Designing a minibinder against an HTH LysR-type domain

The binder covered a mostly polar patch of helix and loop on an HTH lysR-type domain-containing protein from Clostridia. This surface offered a cluster of serines, a glycine-rich loop, and a helix bearing tyrosine, asparagine and phenylalanine side chains.

Target sequence: MYNLKYKIWLDNDGKVFGQGPYELLVRVKEKGSLSEAAKSMDMSYNKAFNLIKNIEGRLGFSLIKSKTGGVGGGFSLLTDDAENLLQTYAKFYKECEEALNNIFNKYFT

Starting minibinder, 81 residues: GEEAARRILDGFVAGFERALEAPDEREFYRRMDRVNPRAHERVAREIPPEDEALREEVLRLIDEIDKHPEPDFRRAQALRQ

Computed backbone of the complex, before any changes:
């Protein structure tokens, strides 16, 4: 019995978004904290921050906002654009998953 | 310069030590969500972009502190006394 494995990401002359950034943002939403989200993924705050800023630059919109605008954020919130991106990506990924499983089952089960 | 880097690191260490005084993990991370962004903003503001090596070194040292190997906040607080 074979198992289907694959990776999917959005690319525009380099990776723009994918499962890793998706998971990080989901954890930020759940925890309200970029520091805690990063720690839960065994990732430094600096690495998580740079990942988000790089993606924001490629997307052209912000993903995370701090409560106090950078003077001393007590928590991290997703922007509305980030919420929409997460919802869209989740639906996209689920439809891809279903389609790939259907094709896989047609040929290998 | 290096004086700005030292002041940024001193500020991060002081903030990190005060975050370790938190009564639980939730409050620790709320405090770190003030400490971490401030350090990043100070690096961008106080170290010229032409001095990329110094910026990277400061952020590397912050990463070393942030990855402290002790998982128990109360044990870490006791050991720092």
């Amino acid at each position: 019995m074979y198992n289907l494995k694959y990776k999917i990401w959005l690319d525009n002359d380099g990776k723009v978004f994918g499962q890793g950034p998706y998971e990080l943002l989901v954890r930020v939403k759940e925890k309200g904290s970029l520091s805690e989200a990063a720690k839960s993924m065994d990732m430094s705050y600096n690495k998580a921050f740079n990942l988000i800023k790089n993606i924001e630059g490629r997307l052209g919109f912000s993903l995370i906002k701090s409560k106090t605008g950078g003077v001393g954020g007590g928590f991290s919130l997703l922007t509305d654009d980030a919420e929409n991106l997460l919802q869209t990506y989740a639906k996209f990924y689920k439809e891809c998953e279903e389609a790939l499983n259907n094709i896989f089952n047609k040929y290998f089960t | 310069g290096e004086e700005a880097a030292r002041r940024i690191l001193d500020g991060f260490v002081a903030g990190f030590e005060r975050a370790l005084e938190a009564p639980d993990e939730r409050e620790f991370y709320r405090r770190m969500d003030r400490v971490n962004p401030r350090a990043h903003e100070r690096v961008a503001r106080e170290i010229p972009p032409e001095d990329e090596a110094l910026r990277e070194e400061v952020l590397r040292l912050i990463d070393e502190i942030d990855k402290h190997p002790e998982p128990d906040f109360r044990r870490a607080q006791a050991l720092r006394q």

The binder's second helix supplied most of the starting interface, lying across target S33, S35 and Y45 and reaching the loop at G72 to G74. Its third helix met target N46. All structures and outcomes here were computed, so they are plausible predictions that no experiment has checked. Each trial introduced mutations into the parent, meaning the best design up to that point.

Trial 1. D33S+R34K ranked far lower than the starting design and was discarded. Binder D33, on the second helix, had hydrogen-bonded to target S33 and to both the side chain and backbone of target S35, while binder R34 had rested against target G72 and G73. The variant could not be placed reliably on the target. Serine is shorter than aspartate and probably could not replace its network of bonds, although the effects of the two mutations could not be separated.

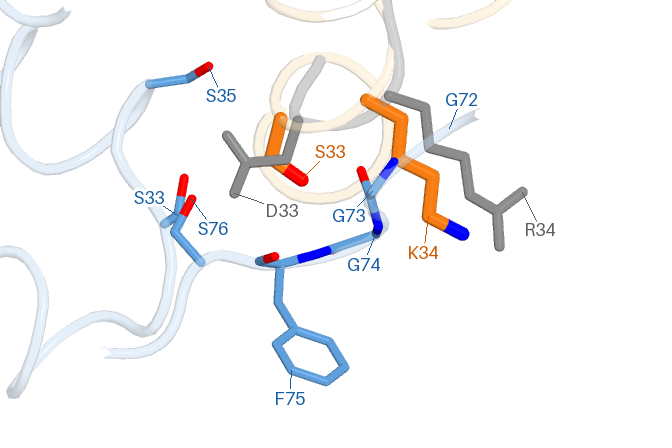
D33S+R34K laid onto the parent's pose near target S33, S35 and G72 to S76, with old side chains in gray, new ones in orange and target residues in blue. Only one of the repeated predictions is pictured each time, with dashes for its possible hydrogen bonds; only those that persist from model to model count as bonds in the text.

Trial 2. R30D left predicted affinity about where it was. The binder's arginine, on the second helix, had only grazed target G73, G74 and F75, whereas the aspartate formed a salt bridge with target K67. Exposed salt bridges often gain little because both partners must shed water, which may explain the result. The parent was retained.

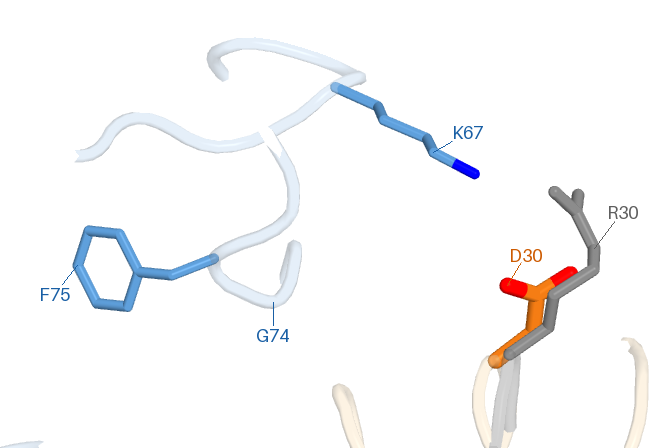
R30D with target K67, G74 and F75.

Trial 3. With L59F+E70I, predicted affinity rose, and the variant became the parent. On the binder's third helix, L59 had scarcely reached target N46, but the larger phenylalanine lay against it. In a binder loop, E70 had lacked a lasting contact, and the isoleucine leaned on target K39. Both mutations added packing, so either could have supplied the gain.

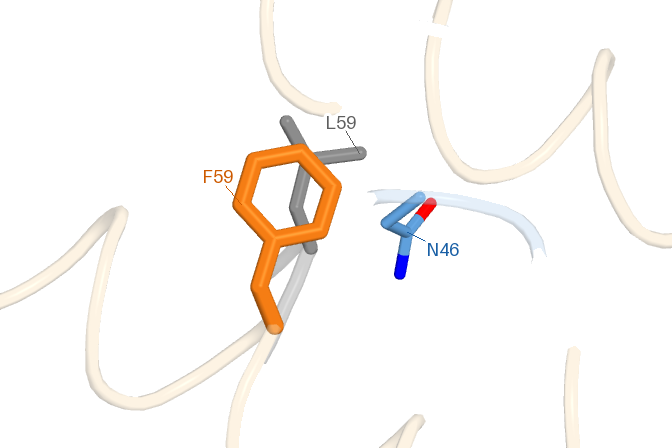
L59F beside target N46.

Trial 4. D63K caused a steep fall in predicted affinity and was rejected. Binder D63, on the third helix, had hydrogen-bonded to target N46, and with lysine there the complex had no dependable geometry. An aspartate can accept a hydrogen bond from an asparagine amide. Lysine is longer, positively charged and a donor, so it was probably a poor substitute in both reach and chemistry.

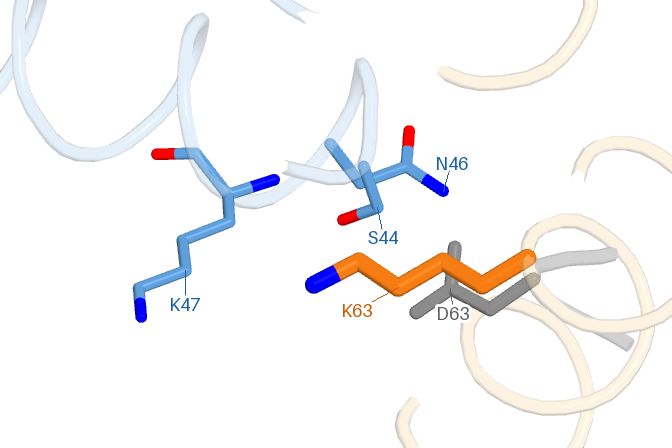
D63K superimposed on the parent's pose, with target S44, N46 and K47.

Trial 5. Y29R ranked much lower, leaving the parent in place. Binder Y29, on the second helix, had lain across target S35, E36 and K39. Arginine might seem a natural partner for that glutamate, yet no convincing bound arrangement emerged. The site apparently suited a broad, rigid ring better than a flexible cation, which target K39 could also have repelled.

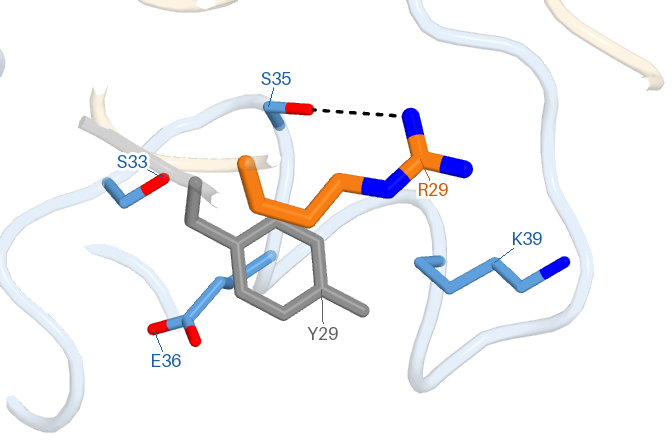
Y29R among target S33, S35, E36 and K39.

Trial 6. Predicted affinity fell sharply for Y29R+N36S, and neither mutation was kept. Besides the tyrosine, this pair removed binder N36, which had hydrogen-bonded to target S35 and touched target Y45. The variant's position on the target was uncertain. Since Y29R alone had already caused a large loss, the trial revealed little about serine at binder position 36.

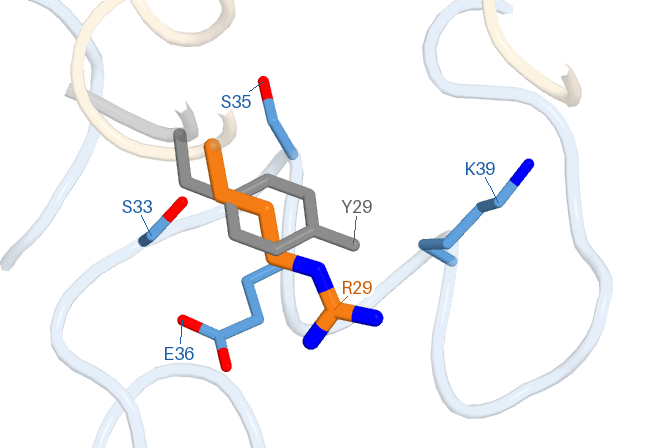
Y29R from the double mutant, laid onto the parent's pose near target S33, S35, E36 and K39.

Trial 7. D33N+K67F ranked far below the parent and was dropped. Binder K67, on the third helix, had merely brushed target K39, while binder D33 had bonded to target S33 and S35. No trustworthy complex was predicted. Asparagine keeps the shape of aspartate but loses the charge and exchanges an acceptor for a donor. That made D33N the likelier cause, though the new phenylalanine may have contributed.

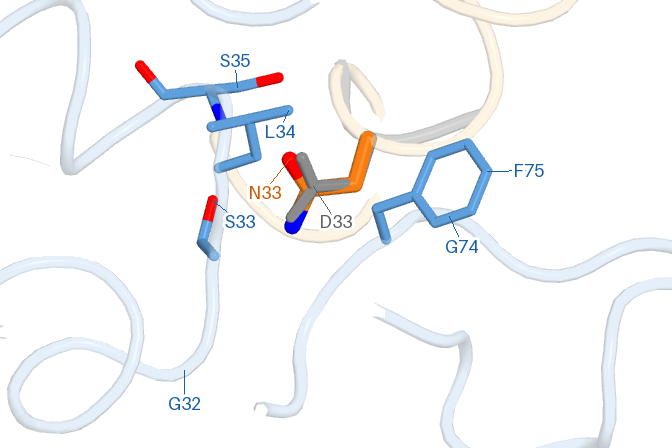
D33N overlaid on the parent's pose, with target G32 to S35, G74 and F75.

Trial 8. D33Q, made alone, sent predicted affinity far down, so the parent stood. Where the aspartate had held target S33 and S35, the glutamine variant found no well-defined placement. This trial isolated binder position 33 as a sensitive one. A short, charged acceptor appeared to fit the target's hydroxyls and backbone in a way that a longer, neutral amide did not.

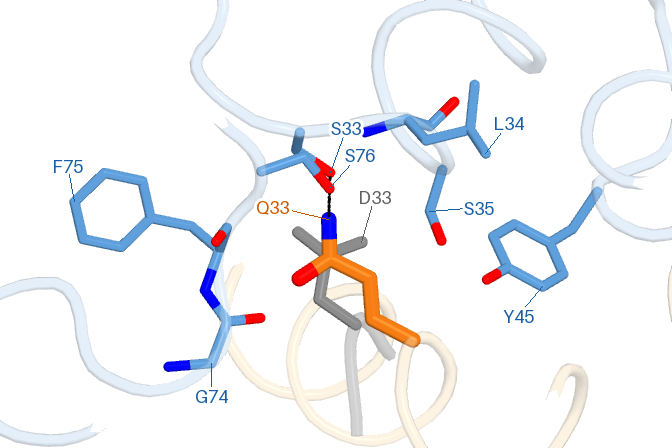
D33Q with target S33 to S35, Y45 and G74 to S76.

Trial 9. Y29L+D33E+P37S+D63S ranked far lower and was set aside. Binder P37 had made only glancing contact with target Y45 and G74, but the other mutations altered the ring against target E36, the bonds to target S33 and S35, and the bond to target N46. The new contacts could not be established. With so much changed together, it remained unclear whether glutamate could stand in for binder D33.

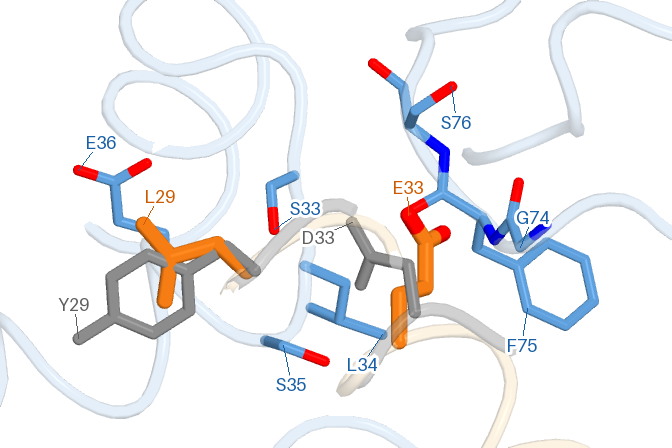
Y29L+D33E placed on the parent's pose, near target S33 to E36 and G74 to S76.

Trial 10. F59V+D63N brought a large fall in predicted affinity, and the parent was kept. Both binder residues had engaged target N46, F59 through packing and D63 through a hydrogen bond, and the variant had no reliable binding mode. Valine has less reach than phenylalanine and is less comfortable in a helix, while asparagine is a weaker acceptor than aspartate. Either change could have been responsible.

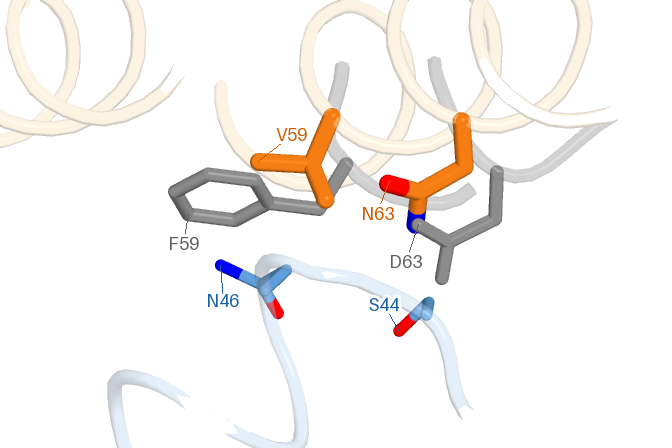
F59V+D63N next to target S44 and N46.

Trial 11. Y29A+F59K ranked much lower than the parent and went no further. The pair removed the binder ring that covered target S35, E36 and K39, along with the one against target N46. The model could not settle the variant on the target. Loss of aromatic packing on both helices was a reasonable explanation, although each mutation's share was unknown.

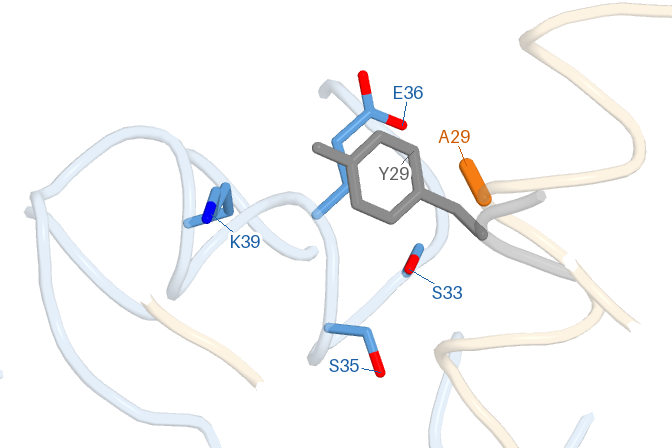
Y29A set onto the parent's pose, with target S33, S35, E36 and K39.

Trial 12. E27A+N36F ranked higher, and both mutations were carried forward. Binder position 27 had no persistent target contact before or after. At position 36, phenylalanine gave up the hydrogen bond to target S35 but stayed against target Y45. Elsewhere, binder D33 gained bonds to target S76 and the L34 backbone, and binder R30 settled against target F75, while binder F59 and I70 lost their packing. Pairing two aromatic rings may have outweighed the lost bond, but the alanine could also have helped by stabilizing the second helix.

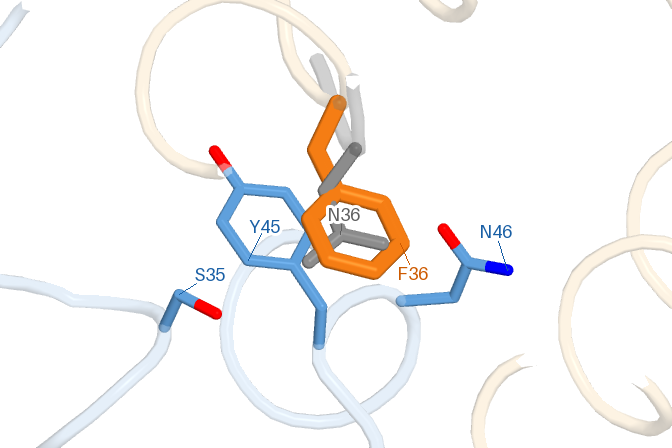
N36F with target S35, Y45 and N46.

Trial 13. P37L raised predicted affinity and gave the next parent. The binder's proline had rested on target Y45, whereas leucine made only light contact with target Y45, F49 and S66. These contacts did not explain the gain. Proline lacks the backbone NH needed for regular helical hydrogen bonding, so its replacement may have improved the second helix itself.

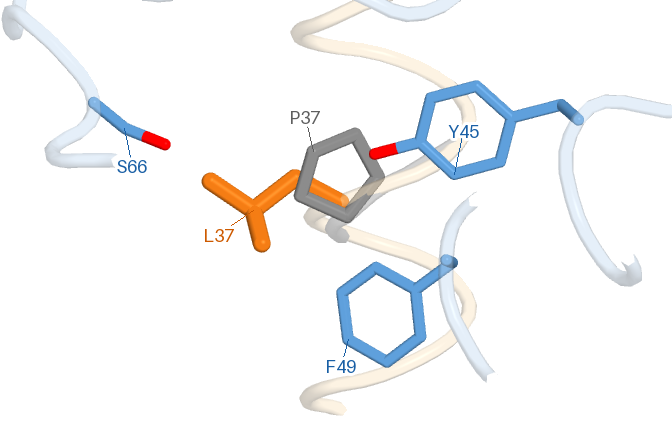
P37L near target Y45, F49 and S66.

Trial 14. For R30K+F59Y, predicted affinity fell, and the pair was not adopted. Binder K30 preserved a backbone-to-backbone bond with target G74 but lost the arginine's bond to the backbone of target K31. Binder Y59 bonded through its own backbone to target N46, which F59 had only skimmed in this parent. Binder D66 also lost its bond to the backbone of target Y45. The losses may have outweighed the new bond, but neither mutation could be singled out.

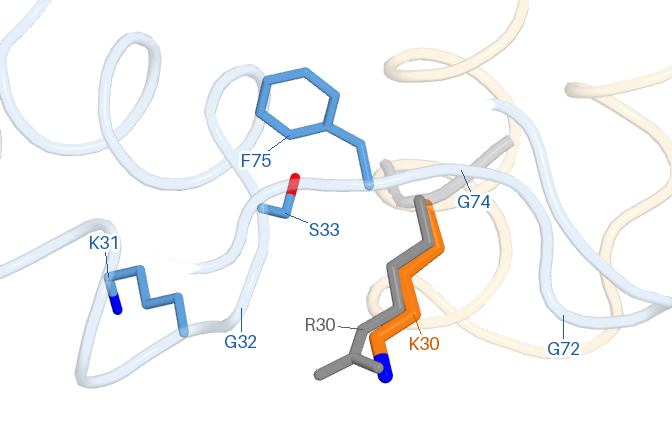
R30K with target K31 to S33, G72, G74 and F75.

Trial 15. D66E ranked about level with the parent, which stayed. On the third helix, binder D66 had formed a salt bridge and a backbone hydrogen bond with target K39. The longer glutamate exchanged these for packing against target S44 and kept the bond to the target Y45 backbone. Binder R30 also lost its backbone bond with target G74. The gains and losses seemed to cancel.

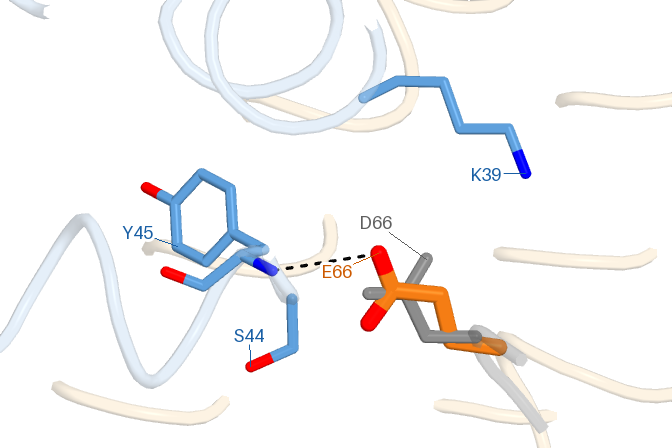
D66E beside target K39, S44 and Y45.

Trial 16. With R30D+R34G+D66E+I70E, predicted affinity rose, and this variant took over as parent. Binder D30 lost the arginine's bonds to target K31 and G74 and only brushed target G32 and K67. Binder G34, like the arginine before it, lightly touched the target's glycine-rich loop. Binder E66 again met target S44 and the Y45 backbone instead of K39, and position 70 reverted to glutamate, still without a stable contact. Nearby, binder D33 regained a bond to target S35 while losing those to L34 and S76. Binder Y29 gained a backbone bond to target S35 and left K39, and binder E25 approached the like-charged target E36. Removing two arginines may have let the second helix sit better around target S35, but no single mutation could be credited.

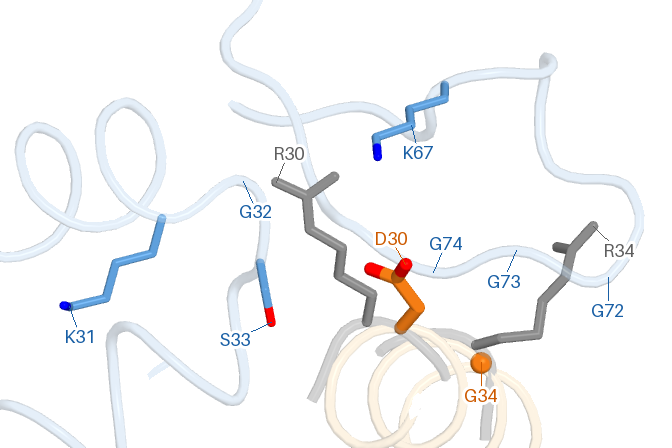
R30D+R34G with target K31 to S33, K67 and G72 to G74.

Trial 17. F59S ranked far lower, so the phenylalanine was retained. Binder F59 had lain against target N46 and bonded to it through the backbone. Serine kept that bond and added one from its side chain, but lost the packing. An extra hydrogen bond, probably competing with water, appeared to be poor compensation for a large nonpolar surface.

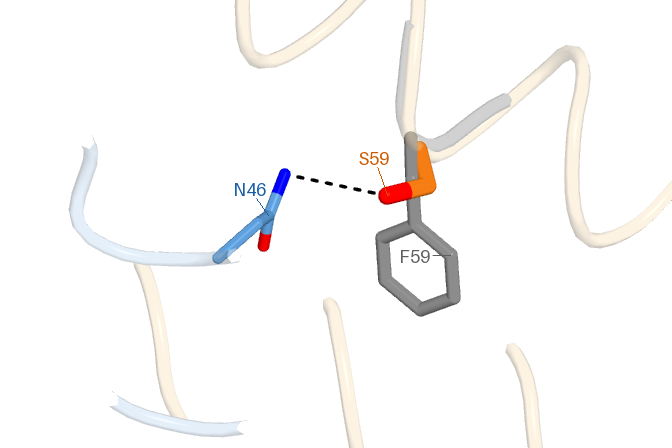
F59S beside target N46.

The best design was the one from trial 16, which ranked far higher than the start and had a confidently predicted interface. It carried E27A+R30D+R34G+N36F+P37L+L59F+D66E, with position 70 back at its original glutamate.

Final sequence: GEEAARRILDGFVAGFERALEAPDERAFYDRMDGVFLRAHERVAREIPPEDEALREEVFRLIDEIEKHPEPDFRRAQALRQ

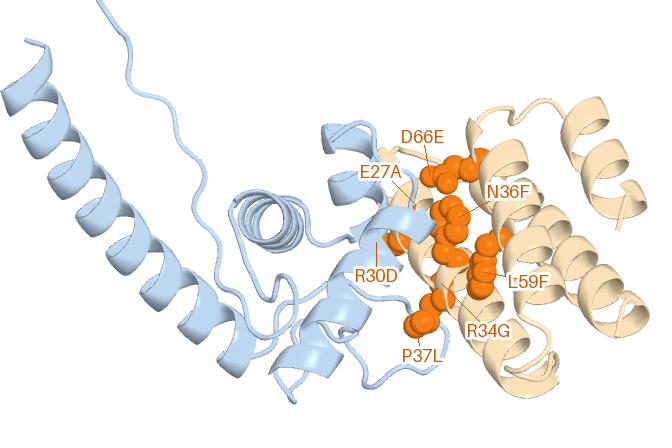
The whole final complex, with the target in pale blue, the binder in pale orange and side chains that differ from the start as orange spheres.

The predictions favored two short acidic anchors on the binder: D33, bonded to target S33 and S35, and D63, bonded to target N46. Around them they favored aromatic packing, with binder Y29 against target S35 and E36 and binder F59 against target N46. Single mutations supported the importance of all four. Binder F36, against target S35 and Y45, arrived in a favorable pair, and leucine was preferred to proline at binder position 37, where it finally lay against target G74 and F75. Binder H40 contacted target Y45, N46 and F49 but was never varied, and either acidic residue served at binder position 66.

The changes to avoid, according to the predictions, were replacing either anchoring aspartate, removing the ring at binder position 29, and trading the phenylalanine at position 59 for a small polar residue. A new salt bridge or hydrogen bond did not by itself ensure higher predicted affinity. Although this surface was largely polar, the favored binders met it with well-placed carboxylates surrounded by large, mostly nonpolar side chains.